# Shaping a minibinder for a Bacteroidota DUF4259 protein

A phenylalanine sits in a loop of this target, a DUF4259 domain-containing protein from Bacteroidota, offering an aromatic ring amid glutamates and aspartates. The starting binder was a helical protein of 75 residues. All structures and binding effects described here were computed by a model, and none was measured in the laboratory.

Target sequence: MGAWGNRNFENDGAIDWLNDFLAKPSENRLKEVFHFIVDQEEFIDSDESFEALAAAEIVAAQKGAKSEDFPKEIADNKFSKVIDWELLTQLAIKVVDKILHFPGHSELRELWLESDEYEQWVSVQQDLIERLRGKGD

Starting binder: SIAEAILEWFRNALERYAKSEEDAKEIMALFYRKLAEEAPDFSEEEKEEVVREGFKLYREAKERVKEEERRRKRQ

Predicted starting complex, target first:
């Protein structure tokens, strides 16, 4: 699956999406990856989940709650103030929750269940939700 | 068994109709509908087992389509 760890930037899909996003940052690009998850009724694809989780980490970082492993080259980036970061925060919370709690329908969750790292992966996503909600201090 | 019949249908649908990642996603959605329609009495555990096998087939189709796209970009 192109991943070397269970954190949200430790996979090829997240890094590739991030590089594409940084070339032309916009609210629509963030909304797009979130809607690929939110609008699905049947199942959630793992490649789209990697991208959406990376985007959710950017939203958390913009709110001042970046992860410890957040990419150093963009750690101090400030994206446009006209972007509706509160809307994106609410979408990101829904996205992470759905990826984490859609049993049998989240491809990424099923892949981690097949590994010895499922609980660690769950902890990463729970921490992300807390940071998005502003509970991570 | 009904599980084997559904998975065989799914494999064939992916082989015949998945020309893009979007096609594969649409066919995966149909797989869930087929499972609900043809195996309504499966326990959650039985459904999860069938879906787990379905994800293996889905991953294979995604990789085939991605490789075909990479080849086109190199031409």

The ring belongs to target Phe43, and the binder surrounded it with Lys25, Met28 and Tyr32 from helix 2 and Phe55 and Tyr58 from helix 3. Nearby, the binder's lysines and arginines paired with the target's Glu42, Asp45, Asp47, Glu48, Glu107 and Glu110.

Each trial edited the best binder so far, called the template, and was compared with it. Residues belong to the binder unless identified as the target's.

## Trial 1

Tyr32→Met + Lys66→Arg increased predicted affinity. In helix 2, Tyr32 had lain against target Glu42, Phe43 and His105 and hydrogen-bonded to the backbone of target Gly104. Methionine kept only the Glu42 and His105 contacts, while Ala29 now reached target Phe43. In helix 3, Arg66 preserved the salt bridge to target Asp47, although Arg52 lost its bridge to target Glu110.

Flexible methionine may have let the helix settle more comfortably, or arginine may have paired better with the aspartate; the trial could not separate the two. Both edits entered the template.

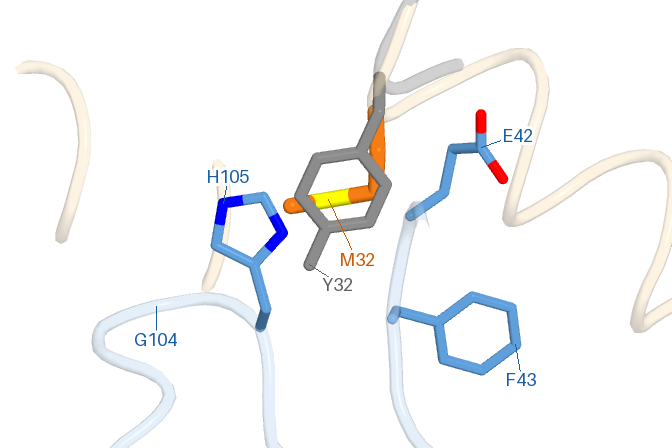
Tyr32→Met, with the old side chain in gray, the new one in orange, and target Glu42, Phe43, Gly104 and His105 in blue. Only one of the repeated predictions is pictured each time, with dashes for its possible hydrogen bonds; some don't hold up in repeat predictions, and the text doesn't count them.

## Trial 2

Lys56→Arg left predicted affinity essentially unchanged. Neither side chain at this helix 3 position made lasting contact with the target, and the swap conserved the positive charge. The template kept its lysine.

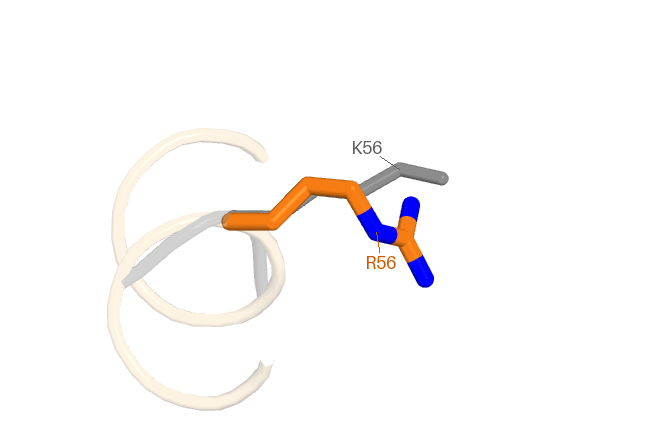
Lys56→Arg, with no target residue near enough to be drawn.

## Trial 3

With Leu30→Gln + Lys56→Arg, predicted affinity increased. Neither position engaged the target before or after, but Arg33 now rested against target Glu42 in addition to forming a salt bridge with it. Since Lys56→Arg alone had been neutral, the gain probably came from Gln30 in helix 2 or from the combination, by an indirect route the contacts did not reveal. Both edits were carried forward.

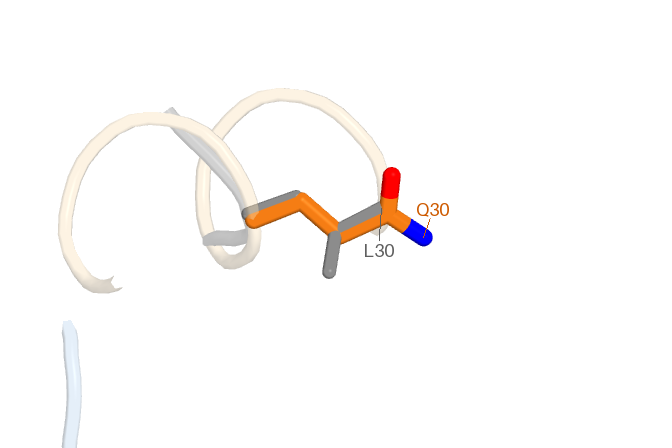
Leu30→Gln, which lies too far from the target for any of its residues to appear.

## Trial 4

Tyr58→His decreased predicted affinity. Tyrosine had packed against target Phe43 and Glu107 while hydrogen-bonding to target Asp45. Histidine stayed on Phe43 and hydrogen-bonded to Glu107 instead, and Phe55 picked up target Ser106. The shorter side chain apparently could not match tyrosine's combination of a broad ring and a hydroxyl that reaches Asp45. Tyr58 stayed.

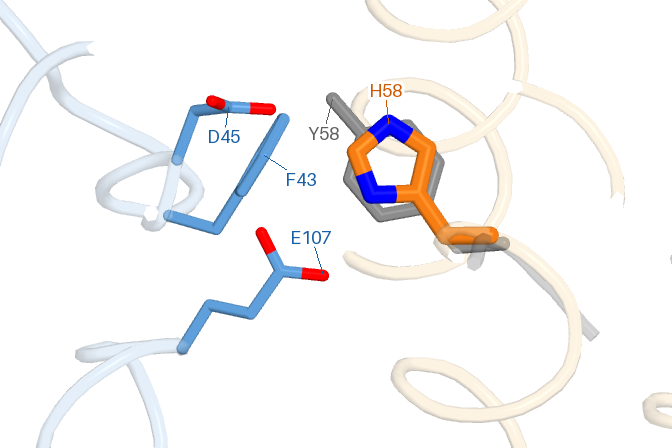
Tyr58→His beside target Phe43, Asp45 and Glu107.

## Trial 5

Val51→Ile made no appreciable difference to predicted affinity. Valine in helix 3 had only grazed target Gly104, and isoleucine's extra carbon turned that into a packing contact. A closer fit did not by itself improve the design, and valine was retained.

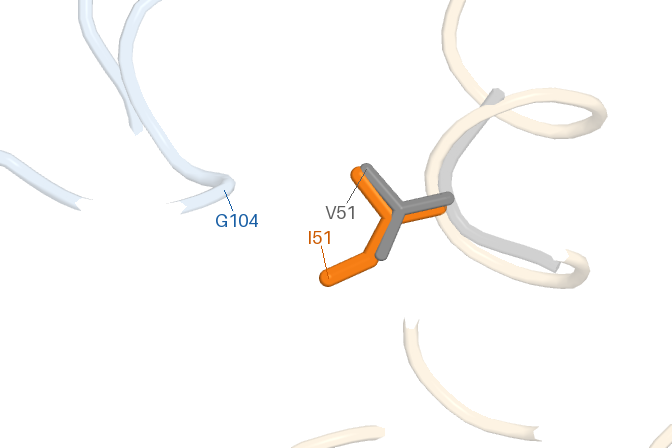
Val51→Ile next to target Gly104.

## Trial 6

Glu48→Leu produced an increase in predicted affinity. The binder's glutamate in helix 3 had no stable partner on the target, whereas leucine brushed target Pro103, Gly104 and Glu110. Arg52 also regained its salt bridge to Glu110.

With such light contacts, the benefit may have come from removing a negative charge near an acidic surface, perhaps freeing Arg52 to pair with the target. Leu48 joined the template, in which Val51 now also sat against target Gly104.

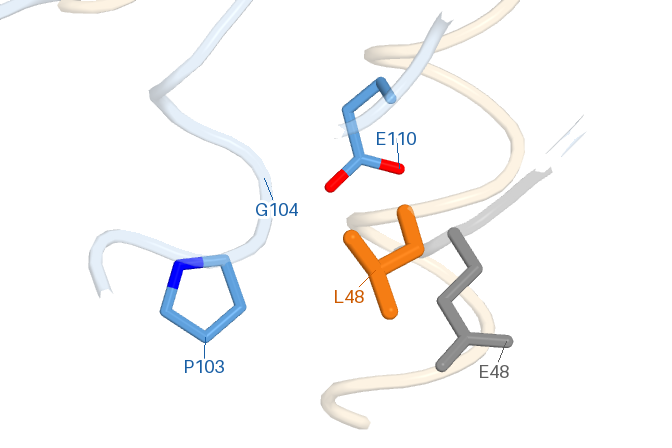
Glu48→Leu near target Pro103, Gly104 and Glu110.

## Trial 7

After Val51→Leu + Arg66→Met, predicted affinity decreased sharply. Leucine lay against target Gly104 as valine had, but uncharged methionine gave up the salt bridge to target Asp47 and found no replacement. The lost charge pair was the more visible explanation, though a poor fit of leucine could not be excluded. Neither edit was kept.

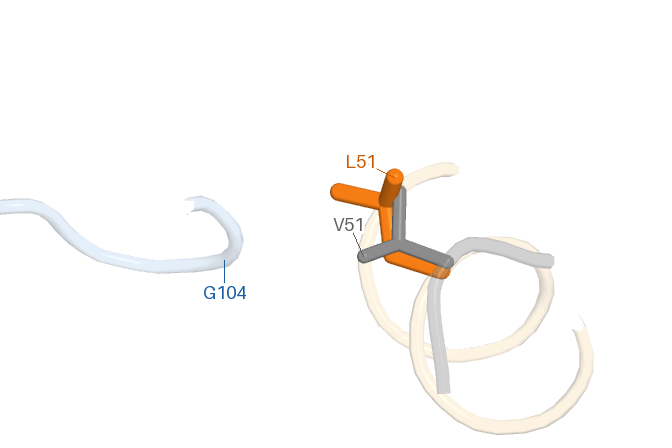
Val51→Leu alongside target Gly104.

## Trial 8

Arg52→Tyr + Lys62→His brought a large decrease in predicted affinity, and the model could no longer place the binder reliably. In the template, Arg52 had paired with target Glu110, and Lys62, further along helix 3, with target Asp45, Asp47 and Glu107. Tyrosine is neutral and histidine mostly so, which plausibly left these acids without a countercharge. The template stood.

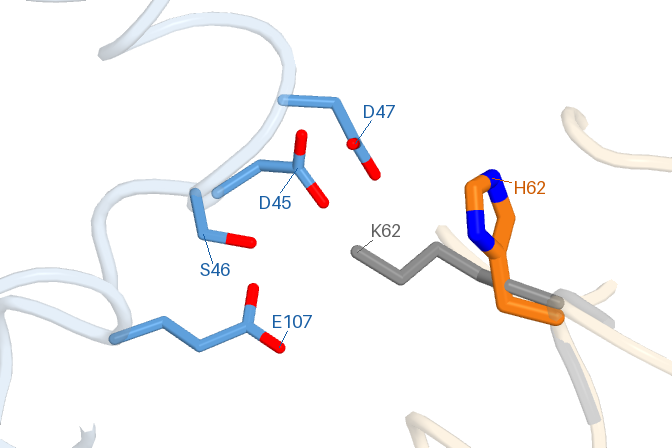
Lys62→His, with the variant overlaid on the template's pose, near target Asp45, Ser46, Asp47 and Glu107.

## Trial 9

Tyr58→His, applied this time to the template containing Leu48, decreased predicted affinity. Histidine again kept target Phe43 and hydrogen-bonded to target Glu107, losing the bond to target Asp45 and the packing on Glu107. A new contact between Phe55 and target His105 did not compensate. The edit was dropped, and the same result in two backgrounds strengthened the case for tyrosine.

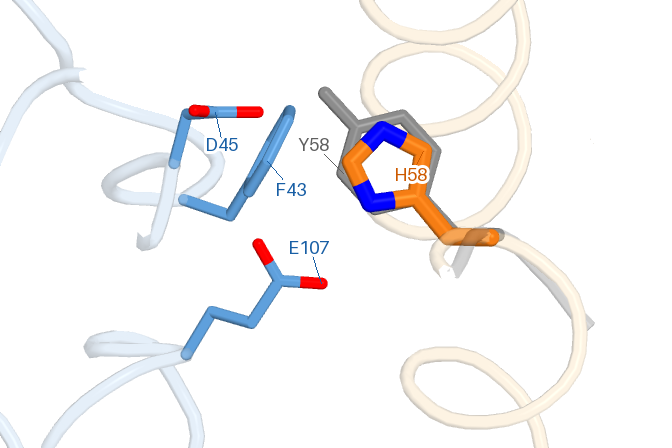
Tyr58→His in the Leu48 background, with target Phe43, Asp45 and Glu107.

## Trial 10

Predicted affinity decreased with Leu48→Arg + Phe55→Arg. Arg48 lost leucine's light contacts. Arg55 still lay along target Glu107 and Glu110 and gained a salt bridge to target Glu114, but no longer covered target Phe43. Arg52 switched from target Glu110 to Glu114, and Arg59 paired with target Glu107. In helix 2, Lys25 came off the target's ring and Arg33 lost its bridge to target Glu42.

Extra positive charge thus made new pairs, seemingly at the expense of the arrangement around the ring. Both edits were discarded.

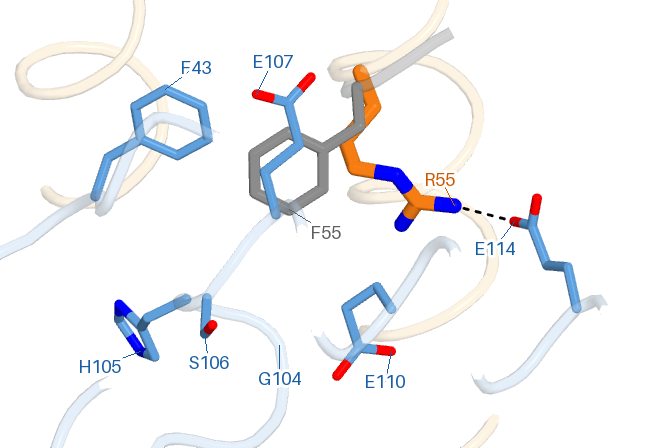
Phe55→Arg among target Phe43, Glu107, Glu110 and Glu114 and the stretch from Gly104 to Ser106.

## Trial 11

Lys25→Arg + Met32→Leu decreased predicted affinity steeply. Arg25 kept lysine's contact with target Phe43 and its salt bridge to target Glu48, and added a bridge to target Asp45. Arg59 also paired with target Glu107. Leu32, however, touched Phe43 in place of target Glu42 and His105.

Branched leucine may have lacked methionine's reach, or the bulkier arginine may have been awkward beside the ring. The added salt bridges were no guide to the outcome, and the template was unchanged.

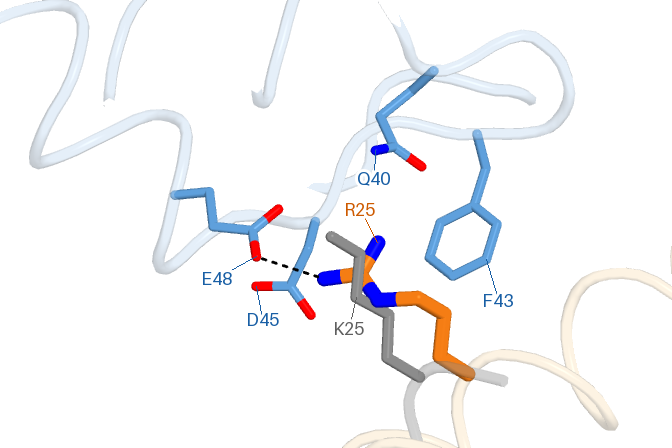
Lys25→Arg with target Gln40, Phe43, Asp45 and Glu48.

## Trial 12

Phe55→Glu + Arg59→Lys caused a major decrease in predicted affinity and left the binder's position uncertain. Phe55 had spanned target Phe43, Glu107 and Glu110, while Arg59, a helical turn away, had leaned on target Leu111. Replacing a nonpolar ring with an acid beside two target glutamates would be expected to cost packing and add repulsion, although the lysine's share was unknown. Neither edit was adopted.

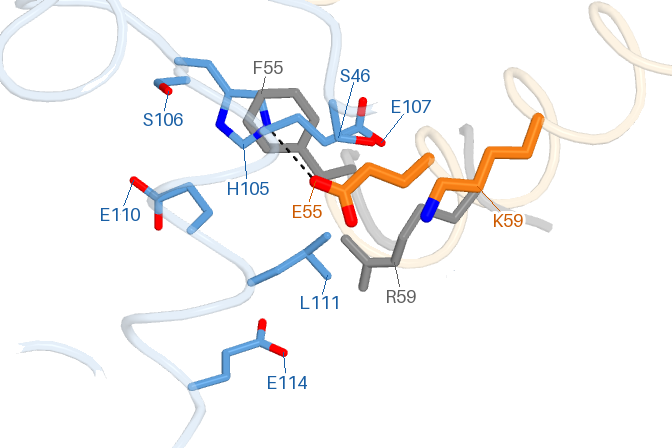
Phe55→Glu + Arg59→Lys near target residues including Glu107, Glu110, Leu111 and Glu114.

## Trial 13

For Phe55→Ser + Arg66→Thr, the decrease in predicted affinity was large. Both small polar side chains lost steady contact with the target, removing the aromatic packing at 55 and the bridge to target Asp47 at 66. Lys25 also slipped off target Phe43, and Arg33 and Arg52 lost their bridges to target Glu42 and Glu110. The whole interface appeared to loosen, and the template was retained.

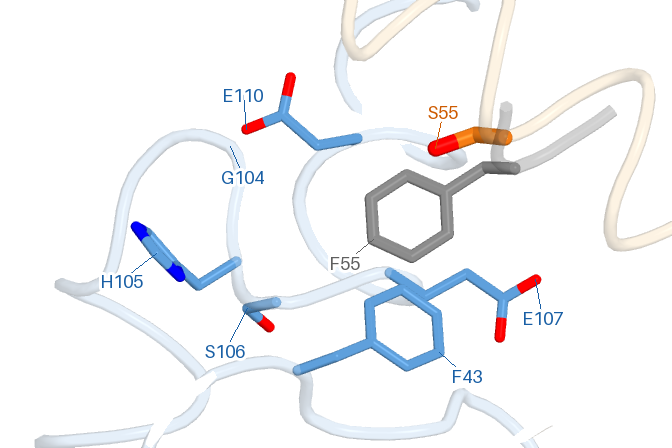
Phe55→Ser facing target Phe43, Glu107, Glu110 and the stretch from Gly104 to Ser106.

## Trial 14

Arg33→Tyr + Arg52→Asn decreased predicted affinity substantially. The arginines had formed salt bridges to target Glu42 and Glu110, but their neutral replacements only skimmed those acids, with Asn52 also grazing target Glu114. Val51, Phe55 and Arg59 lost their packing on target Gly104, Glu110 and Leu111, respectively, although Arg59 gained a bridge to target Glu107. The two charge pairs may have helped hold the nonpolar contacts in place. Both arginines stayed.

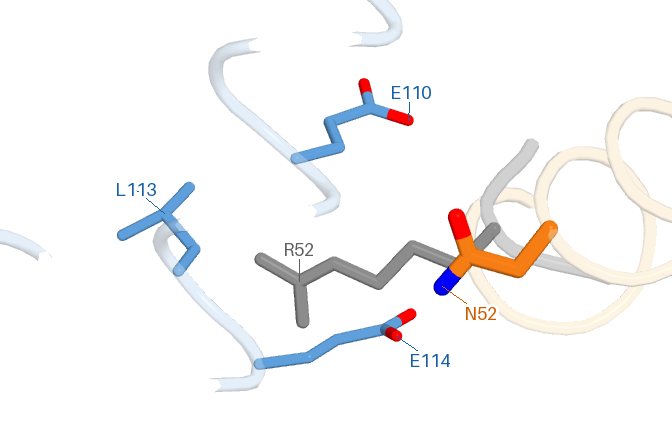
Arg52→Asn near target Glu110, Leu113 and Glu114.

## Trial 15

With Ala29→Lys + Lys62→Tyr, predicted affinity decreased heavily. In helix 2, Lys29 kept alanine's contact with target Glu42, reached target Phe43 and hydrogen-bonded to target Gln40. Tyr62 made only glancing contact with target Asp45 and Asp47, giving up lysine's salt bridges. Arg59 left target Leu111 for target Asp45 and Ser46, and Phe55 gained target Gly104.

As in trial 8, a likely cost was the missing positive charge within the target's acidic cluster, though Lys29 may have contributed. The variant was set aside.

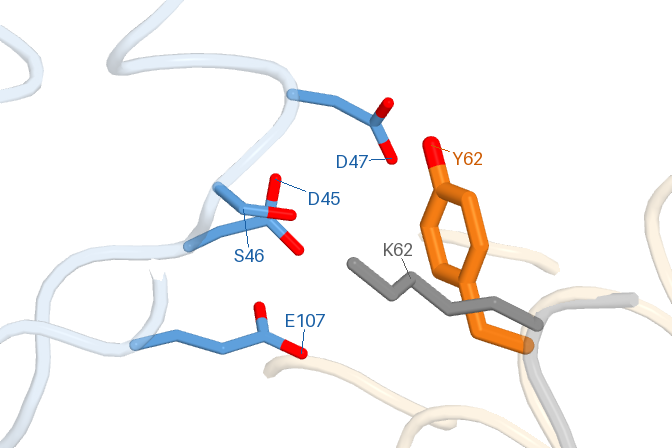
Lys62→Tyr at target Asp45, Ser46, Asp47 and Glu107.

## Trial 16

Lys25→His + Arg33→Tyr led to a pronounced decrease in predicted affinity. His25 remained on target Phe43 but traded the salt bridge to target Glu48 for a hydrogen bond to target Gln40. Tyr33 scarcely met target Glu42, and Val51 drew away from target Gly104. Helix 2 had lost its salt bridges, and neutral polar groups seemed to be weak substitutes. The template kept both basic residues.

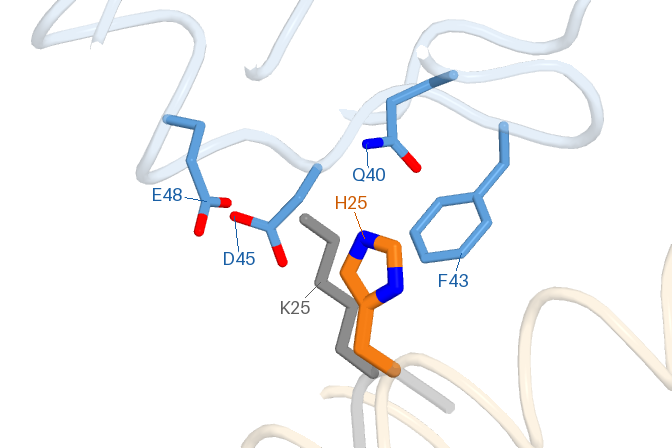
Lys25→His beside target Gln40, Phe43, Asp45 and Glu48.

## Trial 17

Predicted affinity decreased greatly after Met28→Gln + Phe55→Asn. Glutamine preserved methionine's contact with target Phe43, but asparagine had only a faint hold on target Phe43, Glu107 and Glu110. Arg33 lost its bridge to target Glu42, and Arg52 moved from target Glu110 to Glu114. The pattern resembled trial 10, suggesting that the Phe55 ring helped keep the helices aligned on the target. Neither edit was carried forward.

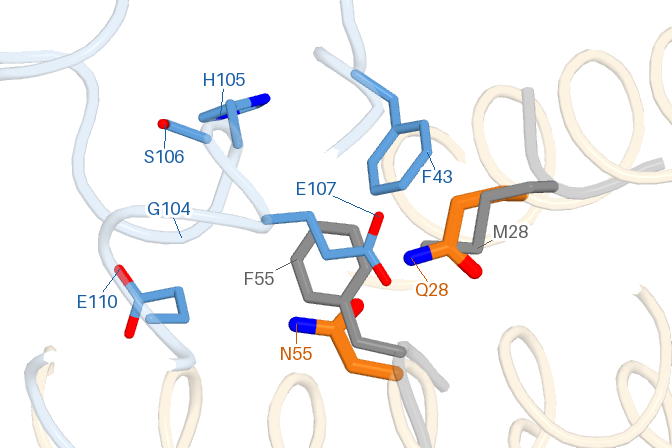
Met28→Gln + Phe55→Asn, with target residues including Phe43, Glu107 and Glu110.

## Trial 18

Met28→Ala held predicted affinity about level. Even alanine's methyl group reached target Phe43, while Phe55 gained target His105 and Arg59 paired with target Glu107. Methionine's length therefore looked dispensable, which pointed toward Asn55 in the previous trial without clearing Gln28. With no gain, the template kept Met28.

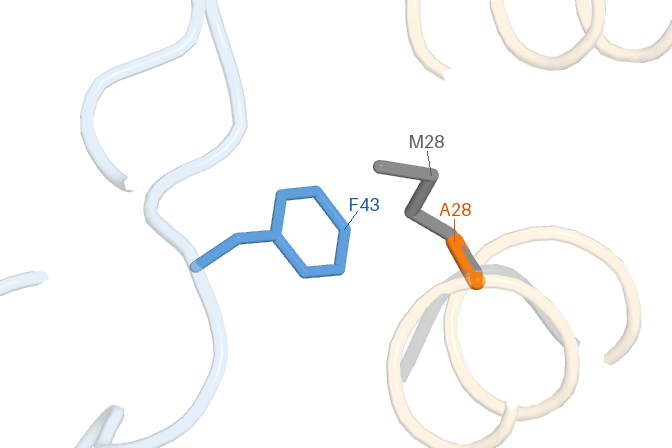
Met28→Ala against target Phe43.

## Trial 19

Tyr58→Arg + Arg59→His decreased predicted affinity by a wide margin. Arg58 stayed on target Phe43 and formed salt bridges to target Asp45 and Glu107, but lost tyrosine's packing on the latter. His59 left target Leu111 for target Met1, and Arg52 came close to the like-charged target Arg109. Charge pairs apparently could not make up for the altered packing, though neither edit could be blamed alone. Both were dropped.

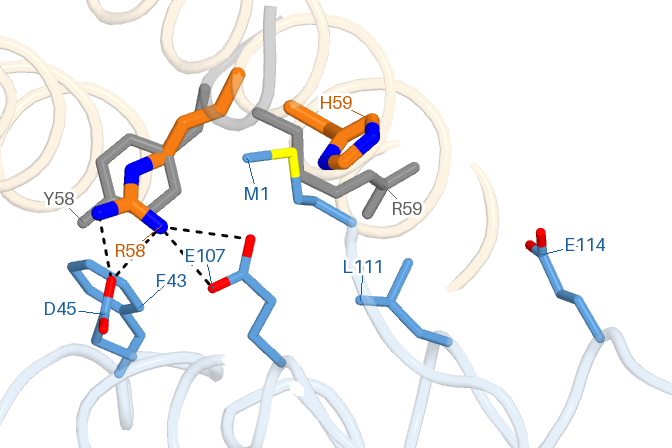
Tyr58→Arg + Arg59→His with target Met1, Phe43, Asp45, Glu107, Leu111 and Glu114.

## What this target wants from a binder

The best design was the template established in trial 6, carrying Leu30→Gln + Tyr32→Met + Glu48→Leu + Lys56→Arg + Lys66→Arg. Its predicted affinity was far higher than the starting binder's, and its interface was modelled with confidence.

Final binder: SIAEAILEWFRNALERYAKSEEDAKEIMAQFMRKLAEEAPDFSEEEKLEVVREGFRLYREAKERVREEERRRKRQ

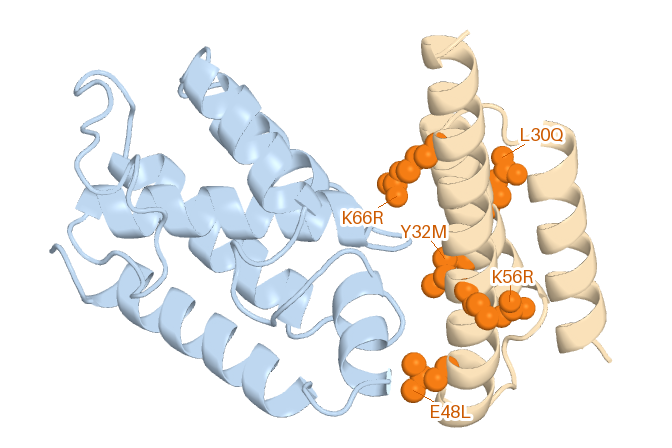
The final complex, with the target in pale blue, the binder in pale orange and the side chains that differ from the start as orange spheres.

The predictions favored an aromatic center against target Phe43, with Phe55 extending over target Glu107 and Glu110 and Tyr58 hydrogen-bonding to target Asp45. Single edits supported tyrosine over histidine at 58, whereas the evidence for Phe55 came from paired edits.

Around that center, they favored long, positive side chains matched to particular target acids: Lys25 to Glu48, Arg33 to Glu42, Arg52 to Glu110, Lys62 to Asp45, Asp47 and Glu107, and Arg66 to Asp47. Every variant that neutralized any of these fared far worse, although each carried two edits.

At the margins, the preferred design had flexible Met32 against target Glu42 and His105, Arg59 on target Leu111, and leucine in place of an acid at binder position 48. Gln30 accompanied a gain without touching the target, while Ala28, Ile51 and Arg56 each made little difference alone.

The predictions argued against small polar or charged residues at 55, against giving up established salt bridges, and against adding new ones at the cost of the packing around target Phe43.